# Side-chain requirements of a minibinder against a Shewanella phage tail terminator protein

The target is a phage tail terminator protein from Shewanella, or possibly one domain of it: MQDIVALLKARLNPADALWVDVDGLAQLSALDDKTKTRLPKLFVIELSEQARPDVRGSGPYLQSLQLEVGVICVMATINGTPGNLTPMRDQVRQRLFGWAPSTEHEPLSLAGGRLLKLGDRYIAWLDRFMTEYTADANHP

The starting design is a minibinder of 84 residues: GSSLKRKTEIIEIGGKKFALVFLKEDGRSLVVVVKAEDYNEEKFNDYDEEELNNPNAGLDDLSDKEFALLLYIAAIKAIAFDRQ

Structure prediction before any mutation:
């Protein structure tokens, strides 16, 4: 089973990006308490996976899995003024929208987004994406 | 008409308690993070993004790991709230 978070982190690497770092949120044991978070930053998370019913009818099961992932853009505000997340959100979309994480995954599609207000010193935006892959119980 | 949905959850991270206030009105949604000790339910009786700022949320006191955990919890719960 492929690690979608690792594939997303590689696609969102900081090279030529408006963010300086990318981490996976669901892997808290990998986060280092000694490491200082530098902003702007992305966090990547697997949100859900839902299996559709078998489509083969007989023989080994064949099922599509819908996978939802999230990307959180975080930046500091300046003097209490909300920062402009639009350029960073645009760059995330440019990298992910229509991109296939592997030959087995459908290209990512948009699933929505929302604001996260984190006090007066931080602003964040959660973007959600969908992809899909097929699981076949036909083992060689 | 205007109908505000609100849900508040208290969580503890690093020995500090936070109120996550989830607001939804007319297709707009927002999550506001405040210290639990500073939570005043009356402040959240309407949806006014500019009035919902909280300069004393205590987020500067969190380590980087605690901050990431707060973001994770807020994001997961916000998505669940939006789907309600």
């Amino acid at each position: 089973m492929q690690d979608i978070v690792a594939l997303l982190k590689a696609r969102l690497n900081p090279a030529d990006a408006l963010w300086v770092d990318v981490d996976g949120l669901a892997q808290l044991s990998a986060l280092d308490d000694k490491t200082k978070t530098r902003l702007p930053k992305l966090f990547v998370i697997e949100l859900s996976e839902q299996a559709r019913p078998d489509v083969r009818g007989s023989g080994p099961y064949l099922q599509s899995l819908q996978l939802e992932v999230g990307v959180i853009c975080v930046m500091a505000t300046i003097n209490g003024t909300p920062g402009n997340l639009t350029p960073m959100r645009d760059q995330v979309r440019q990298r992910l929208f229509g991109w296939a994480p592997s030959t087995e995954h459908e290209p990512l599609s948009l699933a929505g987004g929302r604001l996260l207000k984190l006090g007066d010193r931080y602003i964040a935006w959660l973007d959600r994406f969908m992809t899909e892959y097929t699981a076949d119980a036909n083992h060689p | 008409g205007s109908s505000l949905k609100r849900k508040t959850e208290i969580i503890e991270i690093g020995g500090k308690k936070f109120a996550l206030v989830f607001l939804k009105e007319d297709g707009r949604s927002l999550v506001v993070v405040v210290k639990a000790e500073d939570y005043n339910e009356e402040k959240f009786n309407d949806y006014d993004e500019e009035e919902l700022n909280n300069p004393n949320a205590g987020l500067d006191d969190l380590s980087d790991k605690e901050f990431a955990l707060l973001l994770y919890i807020a994001a997961i719960k916000a998505i669940a709230f939006d789907r309600q």

The site centres on a hydrophobic face of the target's β-strands, including F43, I45, L47, V74, L116, L118 and Y122, bordered by the charged residues E68, R114, K117, D120, R121 and R128. The binder lays helix 1 across this face, pairs strand 3 with the target backbone at K117, and reaches target R121 and Y122 with a loop.

All structures and all shifts in binding described here are predictions, not measurements. Each variant is compared with the parent sequence, meaning the best design up to that point, and every change is made in the binder.

## The connecting loop and the far end of helix 1

The loop change N54G leaves predicted affinity about where it was, and the starting design remains the parent. Asparagine only grazes target G119 and D120, and glycine does the same. A backbone hydrogen bond appears between binder V33 and target G119 without evident benefit, and the asparagine side chain seems to contribute little.

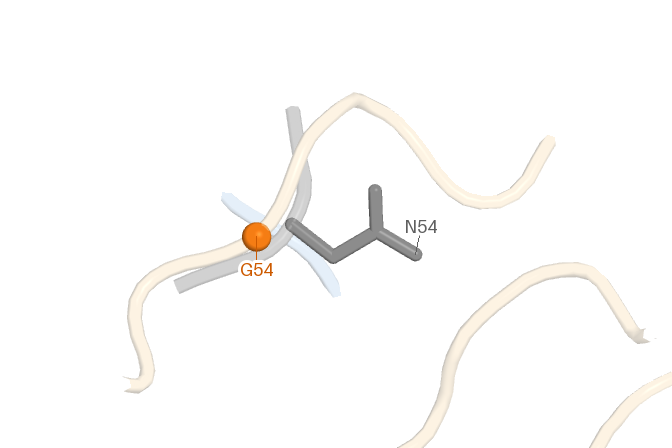
The N54G change, with no target residue near enough to draw; close-ups show the old side chain in gray, the new one in orange and target residues in blue. The close-ups each come from a single predicted structure, whose polar contacts are dashed; the text follows the consensus of the predictions, so the two can differ.

A75L, in helix 1, comes out level with the parent in the prediction and is not kept. Alanine lies just within reach of target I72 and L126, whereas leucine rests against I45, L47 and L126. Binder K65 also meets target L28, but binder I79 loses its packing on target L126 and R128. The larger side chain may therefore redistribute packing more than add to it.

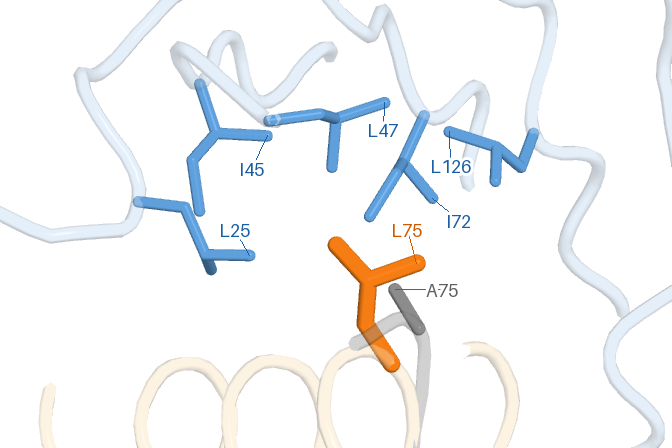
A75L with target L25, I45, L47, I72 and L126.

The loop variant L59R underperforms in silico and is set aside. Leucine covers target L118 and Y122, while arginine finds no lasting partner. Neighbouring binder D60 also loses its salt bridge to target R121 and its hydrogen bond to Y122, which suggests that the leucine holds this stretch of loop in place.

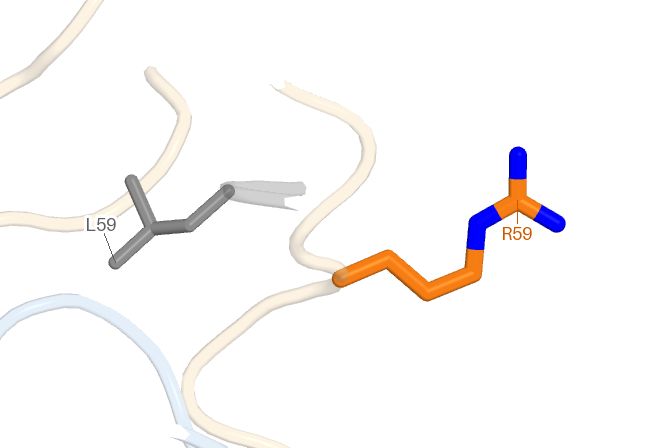
L59R, with the old binder laid onto the new pose and no target residue close enough to draw.

With D82R, late in helix 1, predicted affinity is lower, so the aspartate stays. It forms a salt bridge with target R114 in the parent, whereas the variant cannot be placed reliably on the target. Repulsion between the arginines is a plausible cause.

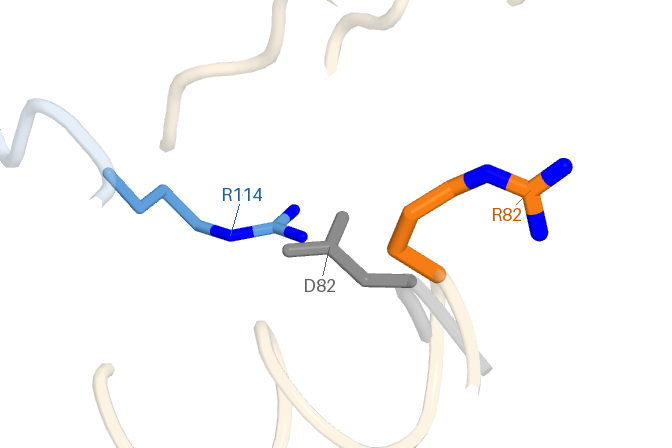
D82R beside target R114.

## The face of helix 1 and the adjoining strand

Together, the helix changes F67L and L71R make the modelled interaction far weaker, and neither is retained. In the parent, F67 lies against target V74, L118 and Y122, and L71 against F43 and L118. The variant has no dependable binding geometry. Either the lost aromatic surface or a charge in the hydrophobic patch could be responsible, and this pair cannot distinguish them.

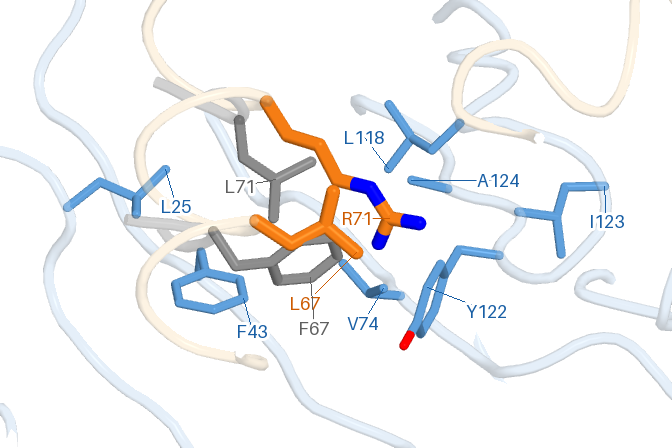
L71R and F67L laid onto the earlier design's pose, with target L25, F43, V74, L118, Y122, I123 and A124.

Another helix pair, L69D with D82P, comes out behind in the prediction and is dropped. Leucine 69 packs against target L28, which aspartate scarcely reaches, and proline 82 keeps only a glancing contact with target R114 in place of the salt bridge. Other contacts rearrange: binder V31 gains a backbone hydrogen bond to target L115, while binder L59 and D60 lose their hold on target Y122. Proline can also distort a helix, but the loss cannot be assigned to either change alone.

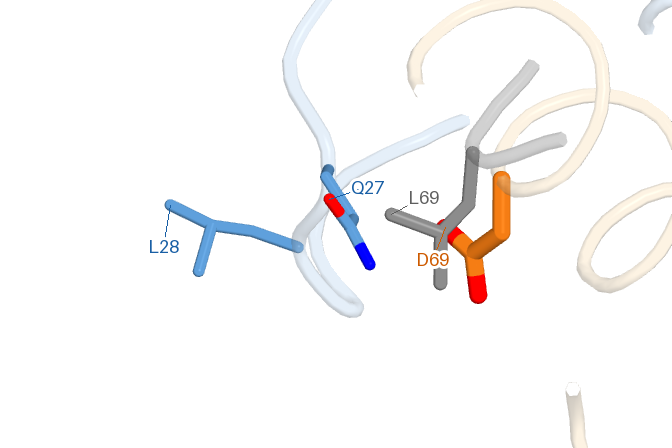
L69D with target Q27 and L28.

On strand 3, L30Y makes no appreciable difference in silico, and the parent stands. Tyrosine lies against target L115 and K117 just as leucine does, and binder P55 gains a backbone hydrogen bond to target D120. The position appears to accept either an aliphatic or an aromatic side chain.

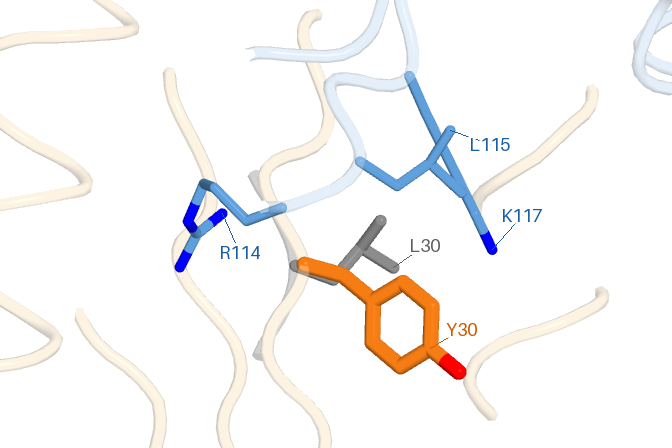
L30Y with target R114, L115 and K117.

L71K, in helix 1, falls far behind in the prediction and is discarded. Where leucine sits against target F43 and L118, the lysine variant yields no trustworthy arrangement of the complex. The likely reason is the cost of stripping water from a charged group on a nonpolar surface, which would also apply to the earlier arginine.

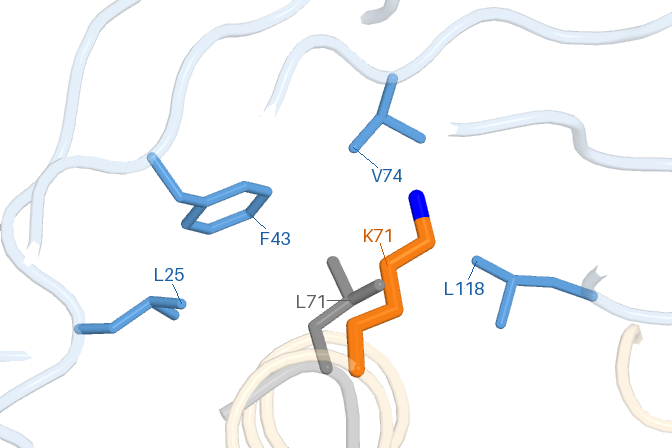
L71K laid onto the earlier design's pose, with target L25, F43, V74 and L118.

One helical turn earlier, F67R gives a far lower predicted affinity and is not carried forward. The parent's phenyl ring covers target V74, L118 and Y122, but with arginine the binder's placement becomes uncertain. This part of the face, too, appears to suit a hydrophobic group much better than a charge.

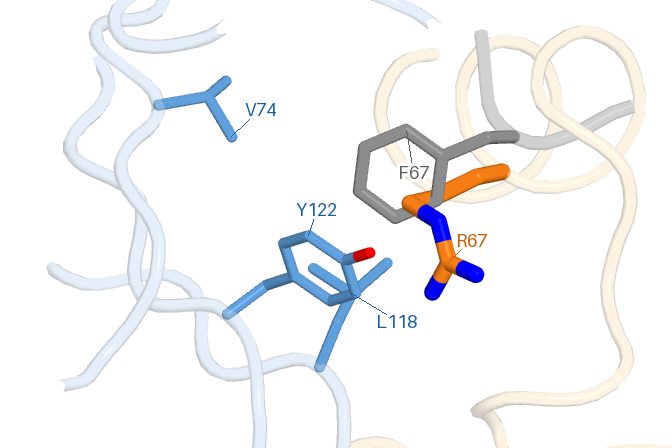
F67R with target V74, L118 and Y122.

The modelled interaction gets weaker with L71Y, so leucine remains at this helix position. Its packing on target F43 and L118 again gives way to an unreliable pose, although the penalty is smaller than with lysine. Since tyrosine is uncharged, its bulk or its hydroxyl may be what fits poorly.

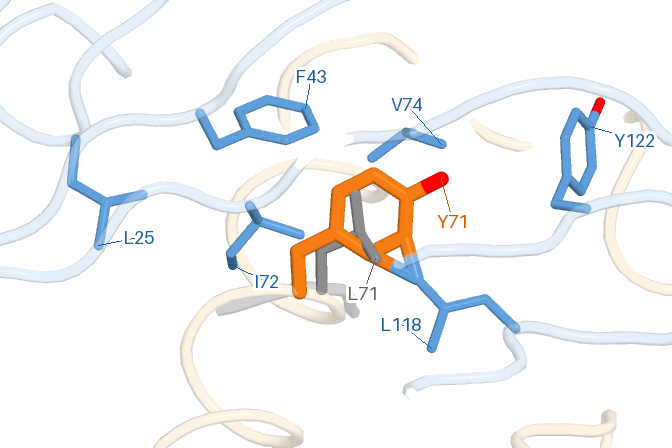
L71Y with target L25, F43, I72, V74, L118 and Y122.

## Helix 1 opposite target L47 and L116

I79V outperforms the parent in silico and becomes the new parent sequence. Isoleucine contacts target L47, L126 and R128, while valine keeps only L47, and binder D60 now packs against target Y122. Fewer contacts thus need not mean a poorer design. Removing a methyl group may let the helix settle more comfortably, though the contacts do not establish this.

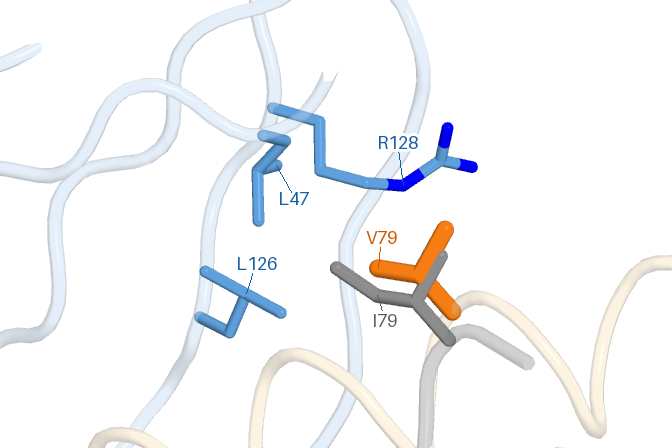
I79V with target L47, L126 and R128.

Predicted affinity is higher when A74V is added, and this change is also carried forward. Alanine has no consistent contact with the target, whereas valine reaches target L116. Binder V32 and N56 also come to rest against target K117 and D120, respectively. The slightly larger nonpolar side chain probably fills space beside the paired strands.

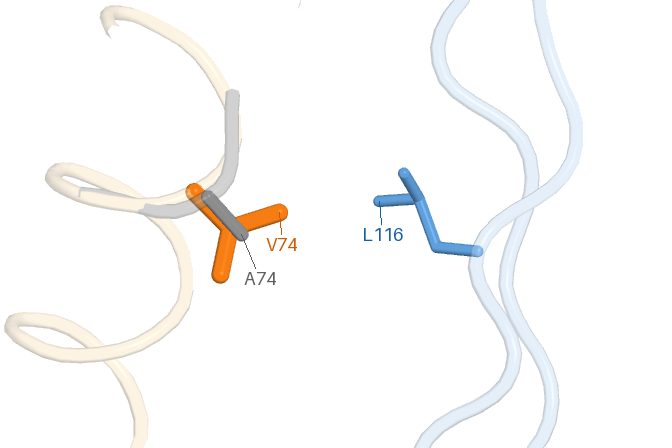
A74V beside target L116.

## The loops and the margins of the site

The loop changes D46E and D61S together come out ahead in the prediction, and both join the parent sequence. Neither position touches the target steadily before or after. Binder L30 even loses its packing on target K117, and binder V33 its backbone hydrogen bond to target G119. The contacts do not explain the gain, and neither change can be credited separately.

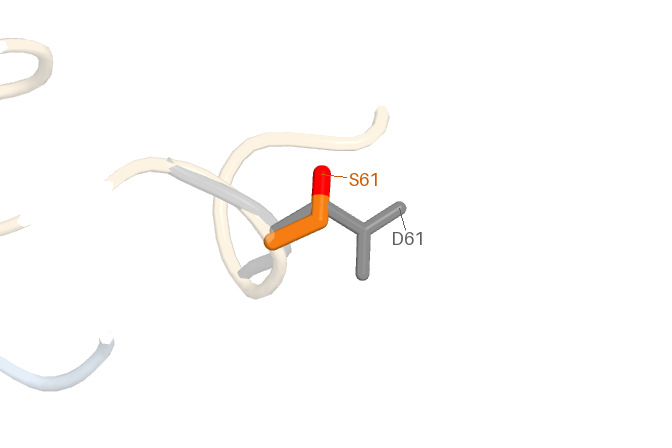
D61S, with no target residue near enough to draw.

N56D, also in a loop, leaves the modelled interaction about as strong as before and is not adopted. Both side chains lie against target D120, but aspartate brings a like charge close to it. Binder V33 regains its bond to target G119 and binder I76 meets target L47, while binder E49 loses contact with target L115 and K117. These effects may cancel, or solvent may screen the repulsion.

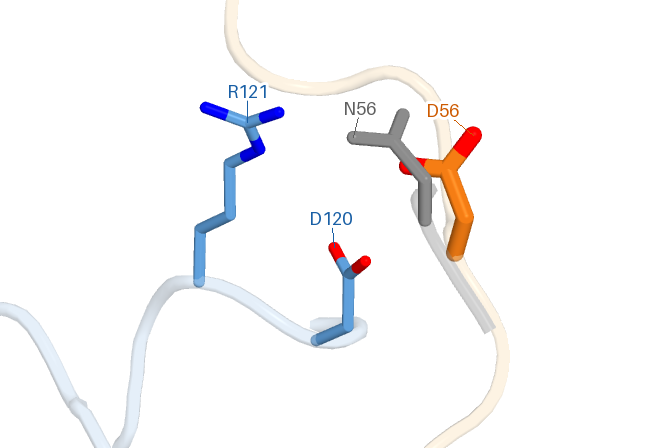
N56D with target D120 and R121.

Further along the loop, D60F underperforms by a wide margin in silico and is rejected. Aspartate forms a salt bridge with target R121 and a hydrogen bond with Y122, whereas phenylalanine merely packs against them. Binder L59 also loses contact with target Y122, amid mixed gains and losses elsewhere. Nonpolar contact apparently cannot replace the polar pairing here.

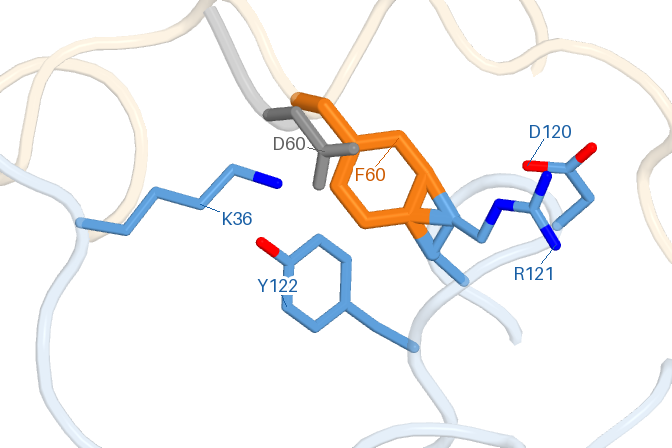
D60F with target K36, D120, R121 and Y122.

Predicted affinity is essentially unchanged by V32R on strand 3, so valine stays. Arginine preserves the packing against target K117 despite their like charges, and the backbone bond between binder V33 and target G119 returns. Long, flexible side chains may be able to touch along their carbon chains while their charged ends remain solvated.

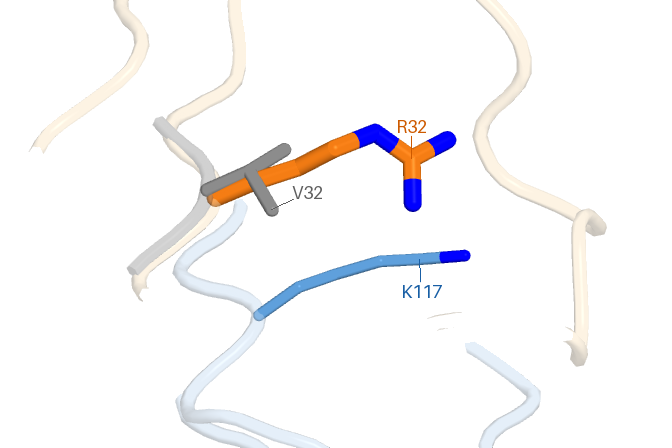
V32R beside target K117.

Combining Y72H and D82N in helix 1 puts the variant far behind in the prediction, and the parent is kept. Tyrosine 72 rests on target L25 and I45, but histidine contacts target S29 instead. Asparagine 82 lies against target S48, without the aspartate's salt bridge to R114. The binder shifts on the target, and its R83 loses the salt bridge to target E68. Weakening a hydrophobic and a charged anchor at once may allow this movement, but their separate effects are unresolved.

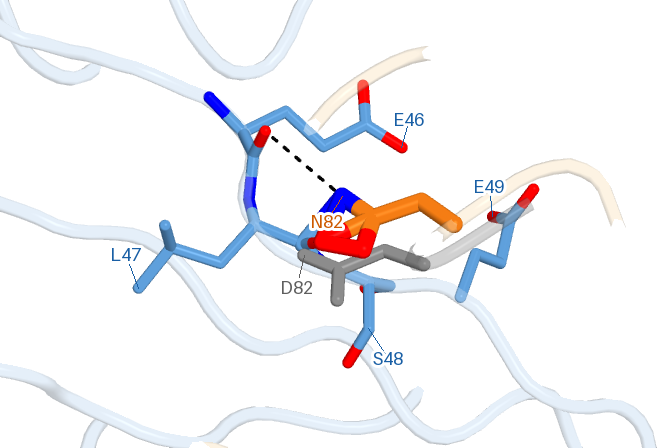
D82N, with the old binder laid onto the new pose and target E46, L47, S48 and E49 drawn.

## The interface as a whole

The best design overall carries D46E, D61S, A74V and I79V. Its predicted affinity is far higher than that of the starting design, and its interface is modelled with confidence.

Its sequence is: GSSLKRKTEIIEIGGKKFALVFLKEDGRSLVVVVKAEDYNEEKFNEYDEEELNNPNAGLDSLSDKEFALLLYIVAIKAVAFDRQ

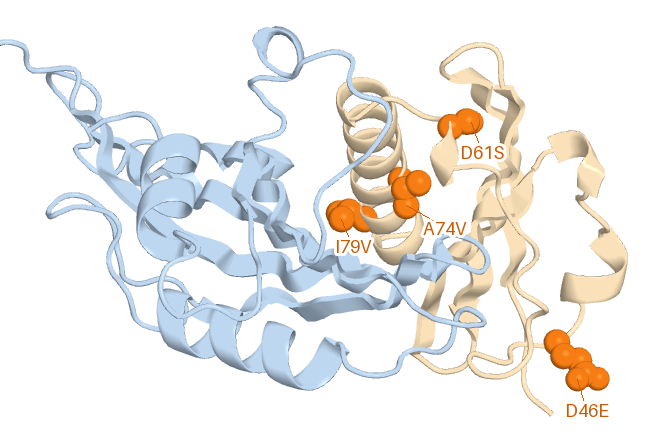
The final complex, with the target in pale blue, the binder in pale orange and the side chains that differ from the start as orange spheres.

The predictions favor a binder that presents a hydrophobic helix face of well-matched size. At its centre are binder F67, against target V74 and Y122, and binder L71, against target F43 and L118. Positive charge at either position carries a large predicted penalty, and tyrosine is also a poor substitute at 71. Valine is preferred to alanine at 74, where it reaches target L116, and to isoleucine at 79, beside target L47. Extra bulk at 75 brings no evident gain. Binder L69 and Y72 extend the face toward target L28, L25 and I45, although the case for keeping them rests on paired changes.

Around this face, the predictions favor acidic side chains opposite target arginines, with binder D60 facing R121 and binder D82 facing R114, along with a hydrophobic L59 against target L118 and Y122. An aromatic ring at 60 and arginine at 59 or 82 are best avoided. Strand 3 attaches through backbone hydrogen bonds from binder V31 and V33 to the target strand at L115 and K117, and it tolerates the side chains tried at 30 and 32, as the loop does at 54 and 56. Binder E46 and S61 are favored as a pair, for reasons the modelled contacts leave open.